# Editing a minibinder against an actinomycete amidohydrolase-related protein

The target is an amidohydrolase-related domain-containing protein from Actinomycetes, possibly one domain of it.

Target sequence: MIVDAQVHLWAADNPDRPWPAGGRGLAHRDVPPTVEETLAVLDGAGVDRAVLVPPSWEGDRNDVVLDAAERHPDRFGVMGRIPLAPAAAWLLSGWRESGLLGVRITLHREPWRTAFATGGLDWFWAAASALELPVMVYGPGLSSPLRTVARRYRGLRLVVDHLNVPLGATGADAFAHLPELLALADLPNVAVKASALPCHSAFCYPFTDLHDPLRQVVGSFGPARVFWGSDWTRLPCSYTDNLRLITEALSFLGDAERELVLGGALLTWLGWPRVVKGQTTT

Starting minibinder: MVDKLIEEMEKELRKMVIRGELTPEEADDIYVEVLIEILKDNGMSKDEVKDKIKELAREYAKRRK

Structure prediction before any mutation:
Amino acid sequence: MIVDAQVHLWAADNPDRPWPAGGRGLAHRDVPPTVEETLAVLDGAGVDRAVLVPPSWEGDRNDVVLDAAERHPDRFGVMGRIPLAPAAAWLLSGWRESGLLGVRITLHREPWRTAFATGGLDWFWAAASALELPVMVYGPGLSSPLRTVARRYRGLRLVVDHLNVPLGATGADAFAHLPELLALADLPNVAVKASALPCHSAFCYPFTDLHDPLRQVVGSFGPARVFWGSDWTRLPCSYTDNLRLITEALSFLGDAERELVLGGALLTWLGWPRVVKGQTTT
Amino acid sequence: MVDKLIEEMEKELRKMVIRGELTPEEADDIYVEVLIEILKDNGMSKDEVKDKIKELAREYAKRRK
């Protein structure tokens, strides 16, 4: 089973459903992808499932991704967004009942970088830990404070999105933070999402400048804690070439390691059943 | 019976806020209005609670336009 850990769906900015200020400058494309277009991309590459993630540019909305997952429960799971204010904490106690696998947050922009640094998100980490909700976080430059969170909350399943590579970073500079990221590997409750990586390569397929960083990431975290994802709406390459990075180009991966990185590890991490009809897994 | 209707109301309002169909403030206002109706109407069903919430949510959406 192949699972894409990172796929955005959203709706157009319009007066009936406005985006926050500045959102239009962040969107991957002017025309939002449809569910049908997204499924065609997955089917064309033989990808069985995707984790849908609402993007930051339309705000803290989950309607589009939840509607897609309700229409296609055998194809989509949702890592939803929440307003990062203590008043929103009551939403988490019904999070899974509302159709979500966990919470995805982005900390790369203010005020959220400062809020995190000053303890303003302590309520969130505590609540997610107590409720056993997996958290996926994009927080470039924040690997050290995320380590502190993961140490404090040993039961919190935390995923570092896009290996915390800064937006727009390419080539050698893209992985300058790698020692700080790899320091998280000592914590068994931390995993990484190896997603959007062709965006950070200076080369076309087979993206040779990604190979050694990915060898170090898989070597440090292990294949059970590394999750492939595309972020396909911003890829500078075909969807298939991004997938082939894992299935073919990374020669250091064995077949069992590829199966884990391509989806087996993510299904286990999220508690997302591999079998949907008439079978029980033990 | 009232406790189960209140639970159903809370679940529905939480889902709508999670989805972005209501603000937290709008959900609080709807909670109070629907709670009053639950307490006045001993025969109110779970479906009637959901329908009332949806009706009020549409009214709040019109106010935002």
């Amino acid at each position: 089973m192949i699972v894409d850990a990172q796929v955005h769906l959203w709706a157009a900015d319009n007066p009936d459903r406005p985006w926050p200020a500045g959102g239009r400058g962040l969107a991957h494309r002017d025309v939002p992808p449809t569910v049908e277009e997204t499924l065609a991309v997955l089917d064309g590459a033989g990808v069985d499932r995707a984790v849908l993630v609402p993007p930051s540019w339309e705000g803290d909305r989950n309607d589009v991704v939840l509607d897609a997952a309700e229409r296609h429960p055998d194809r989509f799971g949702v890592m939803g967004r929440i307003p990062l204010a203590p008043a929103a904490a009551w939403l988490l106690s019904g999070w899974r009942e509302s159709g979500l696998l966990g919470v995805r947050i982005t900390l790369h922009r203010e005020p959220w970088r400062t809020a995190f640094a000053t303890g303003g998100l302590d309520w969130f980490w505590a609540a997610a830990s107590a409720l056993e909700l997996p958290v996926m976080v994009y927080g470039p430059g924040l690997s050290s404070p995320l380590r502190t969170v993961a140490r404090r909350y040993r039961g919190l399943r935390l995923v570092v999105d896009h290996l915390n590579v800064p937006l727009g970073a390419t080539g050698a500079d893209a992985f300058a933070h790698l020692p700080e990221l790899l320091a998280l590997a000592d914590l068994p409750n931390v995993a990484v999402k190896a997603s959007a990586l062709p965006c950070h390569s200076a080369f076309c397929y087979p993206f040779t400048d990604l190979h050694d960083p990915l060898r170090q990431v898989v070597g440090s975290f292990g294949p059970a804690r590394v999750f492939w994802g595309s972020d396909w709406t911003r890829l500078p390459c075909s969807y298939t070439d991004n997938l082939r990075l894992i299935t073919e180009a990374l020669s250091f991966l064995g077949d069992a390691e590829r199966e884990l990185v391509l989806g087996g590890a993510l299904l286990t991490w999220l508690g997302w059943p591999r079998v949907v009809k008439g079978q029980t897994t033990t | 019976m009232v406790d189960k209707l209140i639970e159903e109301m809370e679940k529905e309002l939480r889902k709508m806020v999670i989805r972005g169909e209501l603000t937290p403030e709008e959900a609080d206002d709807i909670y109070v209005e629907v709670l009053i109706e639950i307490l006045k109407d001993n025969g109110m069903s779970k479906d009637e609670v959901k329908d009332k919430i949806k009706e009020l949510a549409r009214e709040y959406a019109k106010r935002r336009k």

Every structure and binding outcome here was computed, and none was measured.

## Binder positions 15, 18 and 19

Round 1 made the edits I18S and R19N. Binder I18 had rested against the target's N62, L91, W95 and L100, while R19 formed a salt bridge with target D67. Once these edits were in the sequence, predicted affinity was far lower than for the starting design, the first baseline. No reliable pose emerged, plausibly because a hydrophobic anchor and a charge pair vanished together.

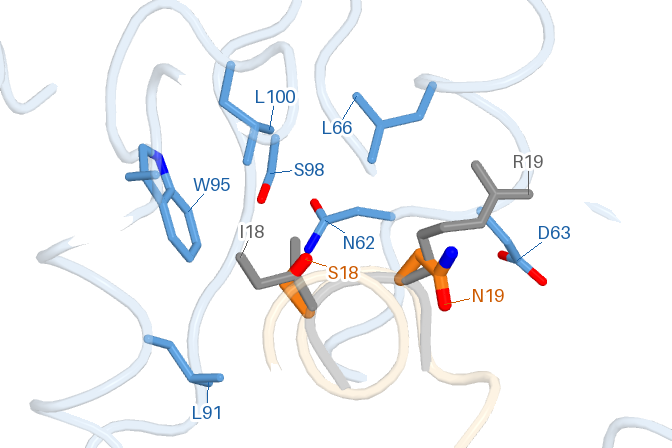
I18S and R19N laid onto the baseline pose near target N62, D63, W95 and L100, with old side chains gray, new ones orange and target residues blue. Throughout, dashed lines are the polar contacts of just the one model drawn; the text goes by what most predictions agree on, which may be fewer bonds.

Round 2 combined K15I, I18S and R19D. Binder K15 had only grazed target S98. On the matter of these edits, modelled binding suffered severely. The pose was again uncertain. Besides the loss of isoleucine, an aspartate may have been repelled by the target's D63 and D67.

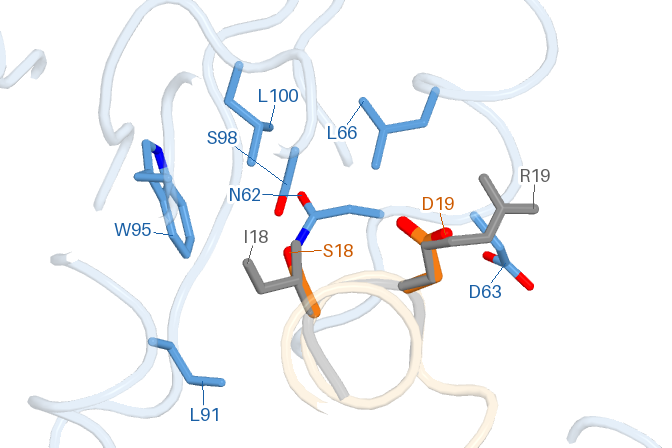
I18S and R19D laid onto the baseline pose near target N62, D63 and W95.

Round 3 paired K15A with I18S, leaving R19 and its salt bridge available. Following these edits, the target was expected to be bound far worse than by the baseline. No dependable pose appeared. I18S, common to these rounds though never tried alone, was the likeliest cause, as serine is too small and polar to cover a hydrophobic patch.

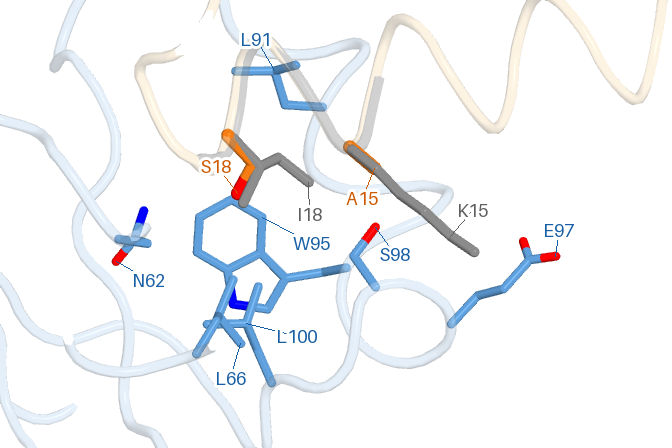
I18S and K15A laid onto the baseline pose near target W95, E97, S98 and L100.

## Helix 1 and the target's 62–70 stretch

Round 4 introduced E8Y and R19Y. Binder E8 had no lasting contact, whereas R19 met target D63 and D67. In the computational screen, the pair was predicted to strengthen binding, and it became the baseline. Y19 gave up the salt bridge but lay against the target's D63 and L66, and binder I18 gained a backbone-to-backbone hydrogen bond with target N62. Y8 stayed clear of the target, so the ring covering L66 was the more plausible, though unproven, explanation.

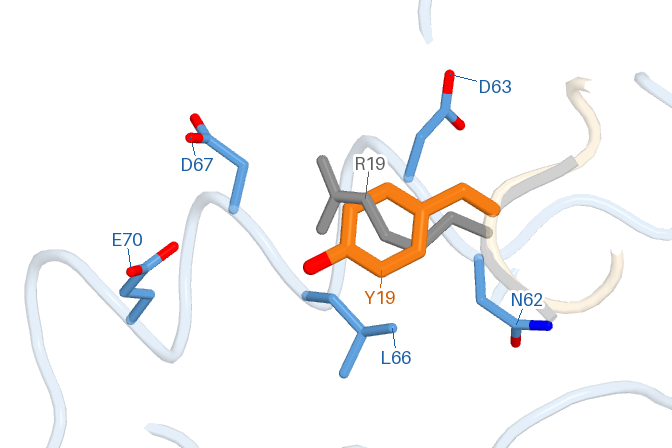
R19Y with target N62, D63, L66, D67 and E70.

Round 5 tried V17L and Y19K. Binder V17 had touched target L91, and Y19 had covered D63 and L66. With these edits in place, predicted affinity was lower. L17 reached target W90 as well, and K19 formed salt bridges with target D67 and E70, but binder R14 lost its hydrogen bonds to target L91 and S93. Exposed charge pairs compete with water and may not have repaid the loss of the ring, or the larger leucine may have shifted the helix.

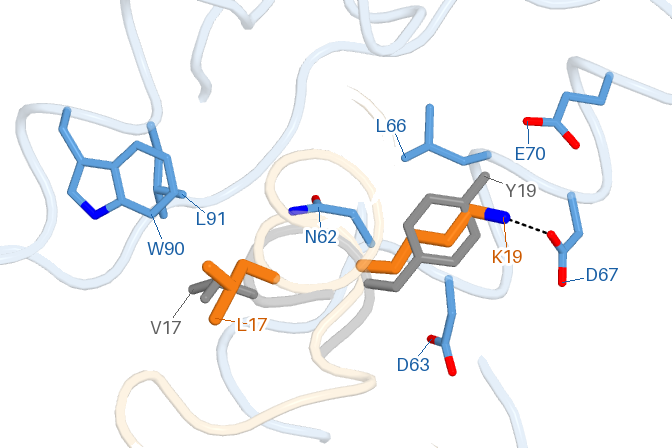
Y19K and V17L with target D63, L66, D67, E70, W90 and L91.

Round 6 brought E10I, I18M and E25R. Binder E10 and E25 had skimmed target W90 and A87, respectively, and I18 had sat against N62, W95 and L100. As for modelled binding, it suffered greatly. I10 settled against target W90, R25 stayed marginal, and M18 traded side-chain contact with target N62 for S98. Flexible methionine may have fitted less snugly, but the contacts did not explain so large a drop.

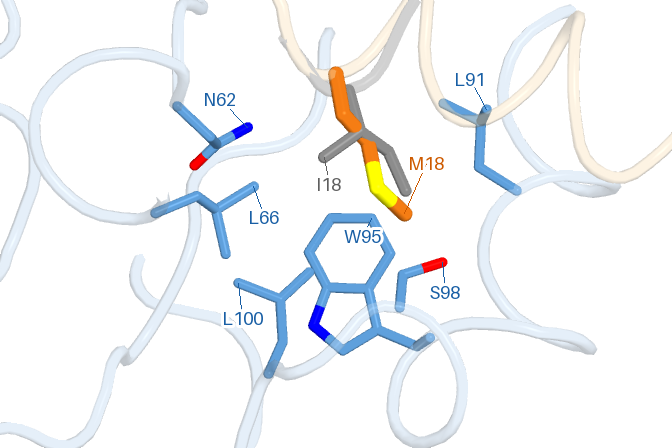
I18M with target N62, W95, S98 and L100.

Round 7 made E10L, Y19D and E25S, replacing the two marginal glutamates and the ring over target L66. After these edits, the target was expected to be bound worse than by the baseline. L10 remained marginal, S25 lost touch, and D19 met only target D63. Leaving L66 uncovered and bringing a negative charge to an acidic surface probably both hurt.

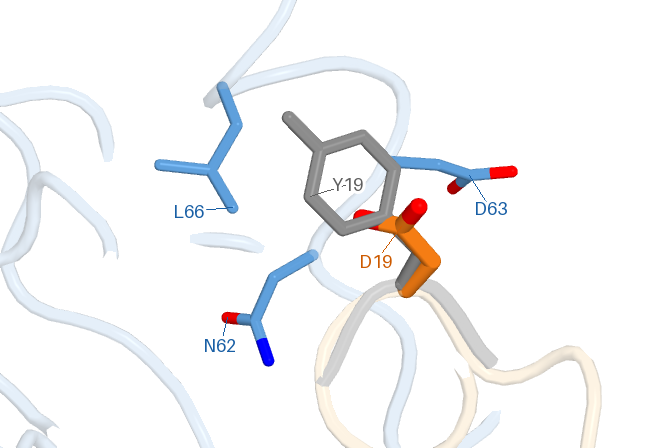
Y19D with target N62, D63 and L66.

Round 8 tested L13H and I18L. Binder L13 had brushed target W90, and I18 still occupied its site beside N62. The screen predicted that these edits would weaken binding. H13 remained peripheral, while L18 kept the target's W95 and L100 but no longer nestled against N62. Since leucine and isoleucine differ only in branching, this suggested a site sensitive to shape, although H13 could have contributed.

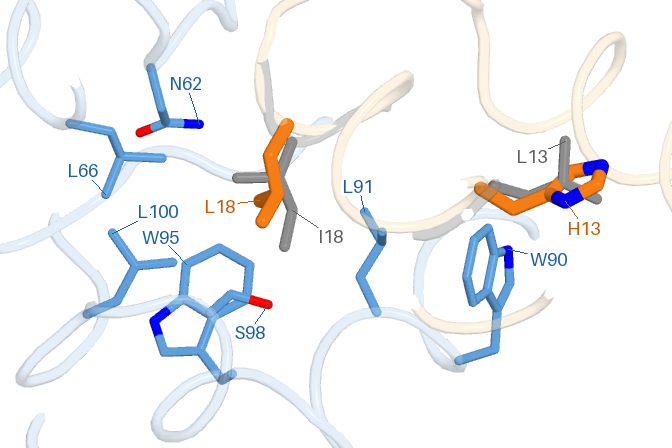
I18L and L13H with target N62, W90, W95 and L100.

## Helices 2 and 3 and the start of helix 1

Round 9 combined P24V, K50R and Y60V. Binder P24, in helix 2, had lain against the target's P83, A87 and A88, while K50 and Y60, in helix 3, made no persistent contact. Once the edits were in, predicted affinity was higher, and this design became the baseline.

V24 kept target A87 and A88 but released P83, and R50 and V60 stayed off the interface. Binder R14 regained a hydrogen bond to the target's W90 backbone that it had lost in round 4, and Y19 gained a backbone hydrogen bond with target D63. Replacing rigid proline may have let the helices settle better, though an indirect effect from helix 3 was also possible.

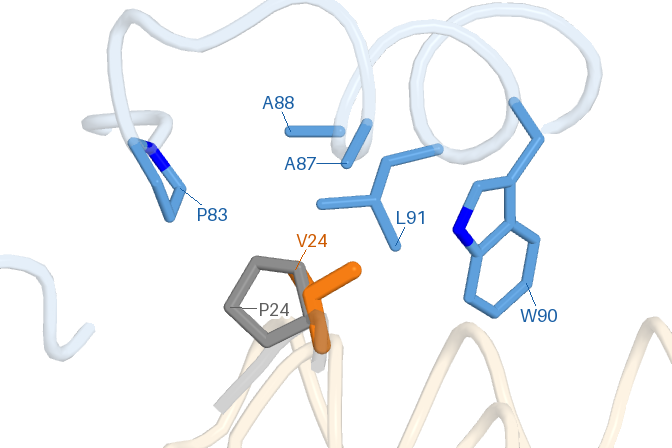
P24V with target P83, A87, A88, W90 and L91.

Round 10 introduced L5S and M16Y at helix 1 positions with no stable target contact. Modelled binding was essentially unaffected, and the baseline stayed. Neither new side chain engaged the target, which probably explained the tolerance.

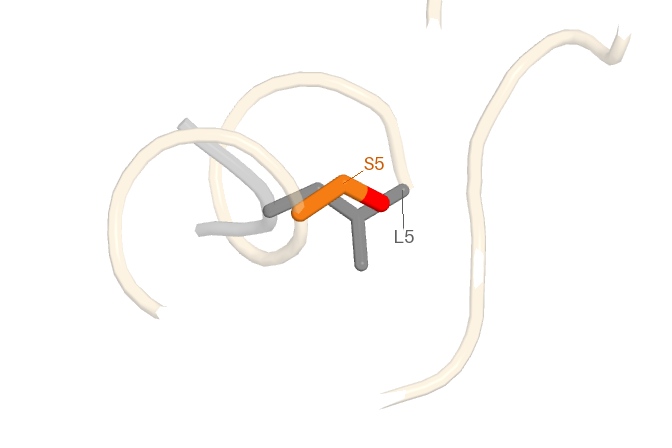
L5S, with no target residue near enough to draw.

Round 11 tried M9L, E10L and N42G. Of the old residues, only E10 had reached the target, lightly, at W90. Following these edits, the target was expected to be bound about as well as by the baseline, which was retained. L10 still only grazed W90, and the others made no lasting contact. This hinted that E10L had not driven the decline in round 7.

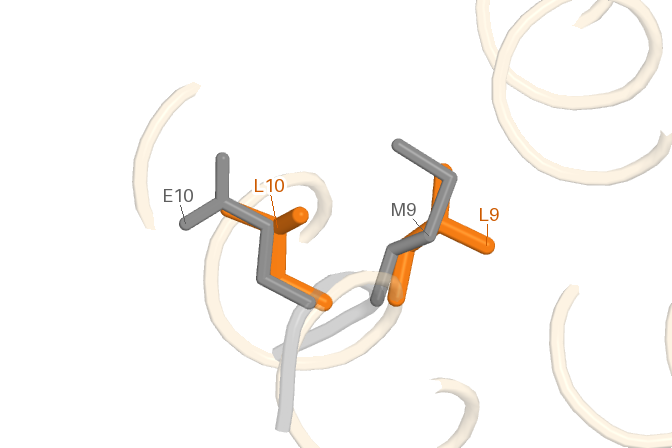
E10L and M9L, with no target residue near enough to draw.

Round 12 made V2I and K4E near the binder's N-terminus, where neither old residue held the target. In the screen, they were predicted to leave binding about unchanged, and they were not kept. The new residues were equally detached, so even a charge reversal apparently mattered little there.

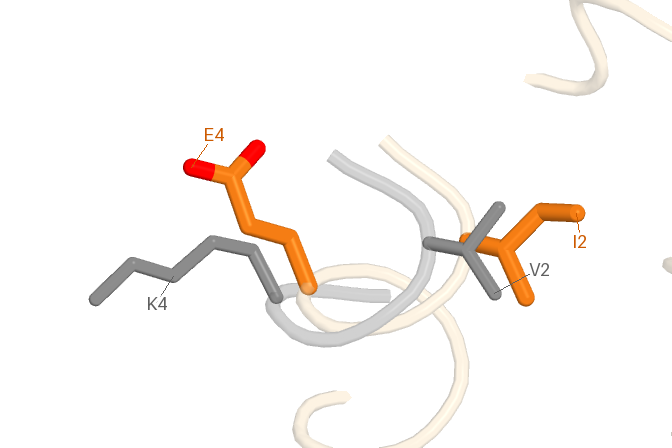
V2I and K4E, with no target residue near enough to draw.

## The face toward target W90 and N62

Round 13 brought R14T, V17I and I18K. Binder R14 had hydrogen-bonded to the target's W90 backbone and lain along W90, L91 and G94. V17 had touched W90 and L91, and I18 had met N62, W95 and L100. With these edits in the sequence, predicted affinity was far lower. No trustworthy pose was found. Threonine probably lacked arginine's reach, and lysine would have put a charge into a hydrophobic site.

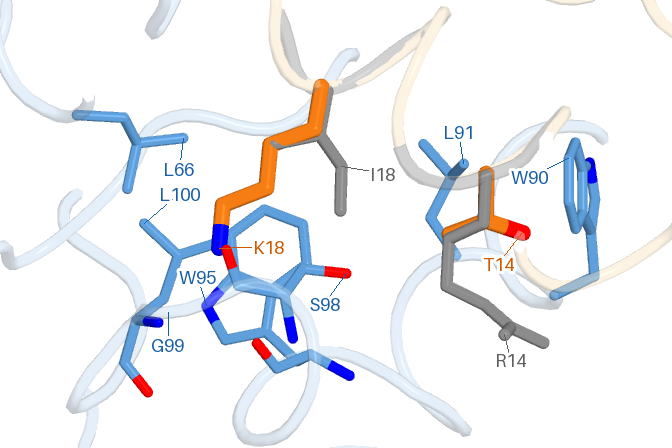
I18K and R14T laid onto the baseline pose near target W90, L91, W95 and L100.

Round 14 tested E10N, Y19F and A27V. Binder E10 had grazed target W90 and A27 had leaned on it, while Y19 by now also hydrogen-bonded to target E70. Here modelled binding suffered. N10 and V27 made the same contacts as their predecessors. F19 kept target D63 and L66 but had no hydroxyl for E70, and binder I18 slipped off target L100. The hydroxyl may therefore have mattered, although the bulkier V27 could also have nudged the binder.

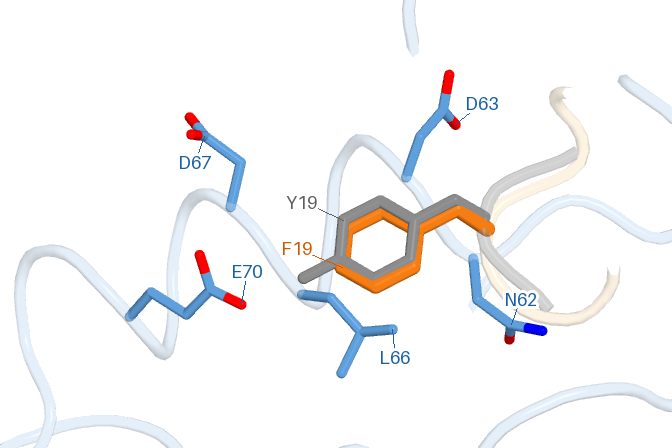
Y19F with target D63, L66, D67 and E70.

Round 15 combined L13R, R14N and Y19W, replacing a slight contact with target W90, the arginine bonded to its backbone, and the tyrosine bonded to E70. Afterward, the target was expected to be bound far worse than by the baseline. R13 and N14 both touched target W90, and W19 spread over target D63, L66, D67 and E70, but both side-chain hydrogen bonds were gone. Broader contact apparently could not replace them.

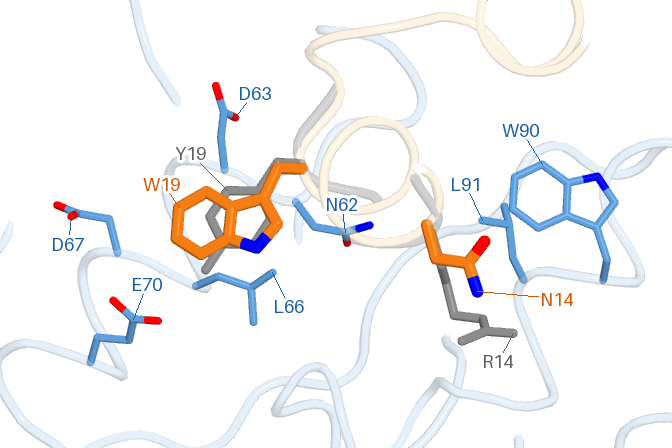
Y19W and R14N with target D63, L66, E70, W90 and L91.

Round 16 introduced I18F and V24F. Binder I18 had fitted against target N62, W95 and L100, and V24 against A87 and A88. The screen predicted weaker binding. F18 left target N62 while reaching L66 and S98, and F24 extended to target P83, W90 and L91. Binder R14 and V17 no longer lay against W90, suggesting that the rings had displaced helix 1.

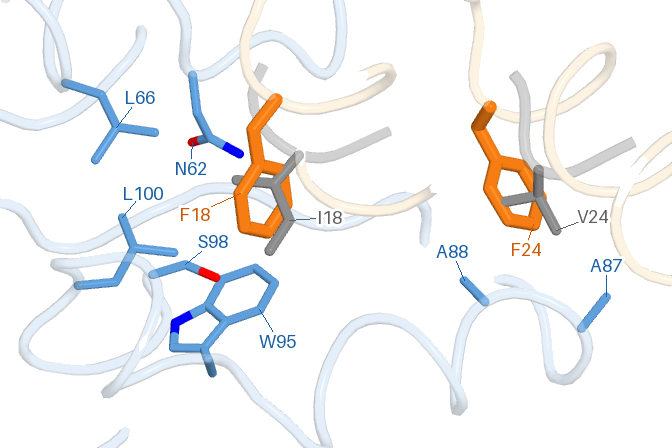
I18F and V24F with target N62, L66, A87, A88, W95 and L100.

Round 17 paired R14K with G20N. Binder R14 had lain along target W90, L91 and G94, and the backbone of G20, in the loop after helix 1, had hydrogen-bonded to target R61. Once these edits were in, predicted affinity was far lower.

K14 kept the W90 backbone bond and added one to target S93, but lost G94. N20 bonded to the target's D60 and N62 backbones, while binder I18 and Y19 lost their backbone-to-backbone bonds with target N62 and D63. The turn may have needed glycine's flexibility, or lysine may have been a poor substitute for arginine's flat guanidinium group.

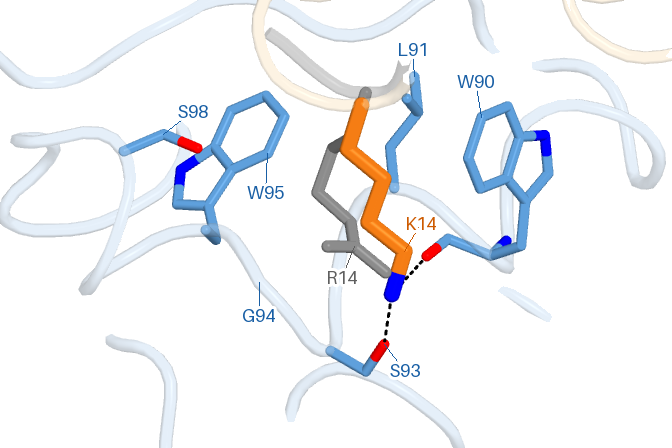
R14K with target W90, L91, S93 and G94.

## What the target wants from a binder

The best design came from round 9 and carried E8Y, R19Y, P24V, K50R and Y60V. It had a confidently modelled interface and was predicted to bind better than the start.

Final sequence: MVDKLIEYMEKELRKMVIYGELTVEEADDIYVEVLIEILKDNGMSKDEVRDKIKELAREVAKRRK

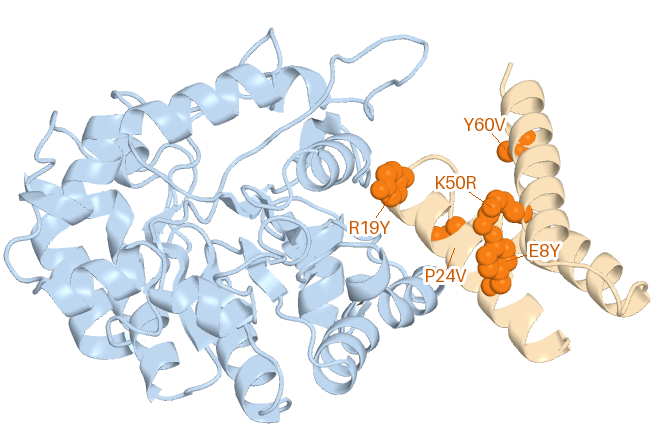
The final complex, with the target pale blue, the binder pale orange and side chains that differ from the start as orange spheres.

The predictions favored an interface carried by the end of helix 1, although edits always came in groups, so each preference is an inference. Binder position 18 suited isoleucine, fitted against the target's N62, W95 and L100. Position 14 suited arginine, lying along target W90, L91 and G94 and bonding to the W90 backbone. Position 19 suited tyrosine, with its ring over target D63 and L66 and its hydroxyl toward E70.

Around these, the models favored compact residues: V17 against target W90 and L91, G20 beside R61, V24 against A87 and A88, and A27 against W90. They disfavored designs that replaced I18 or R14, put an acid at position 19, or added bulk at the close-fitting positions. Extra salt bridges or wider contact did not ensure better predicted binding, especially when the backbone hydrogen bonds to target N62 and D63 were disturbed.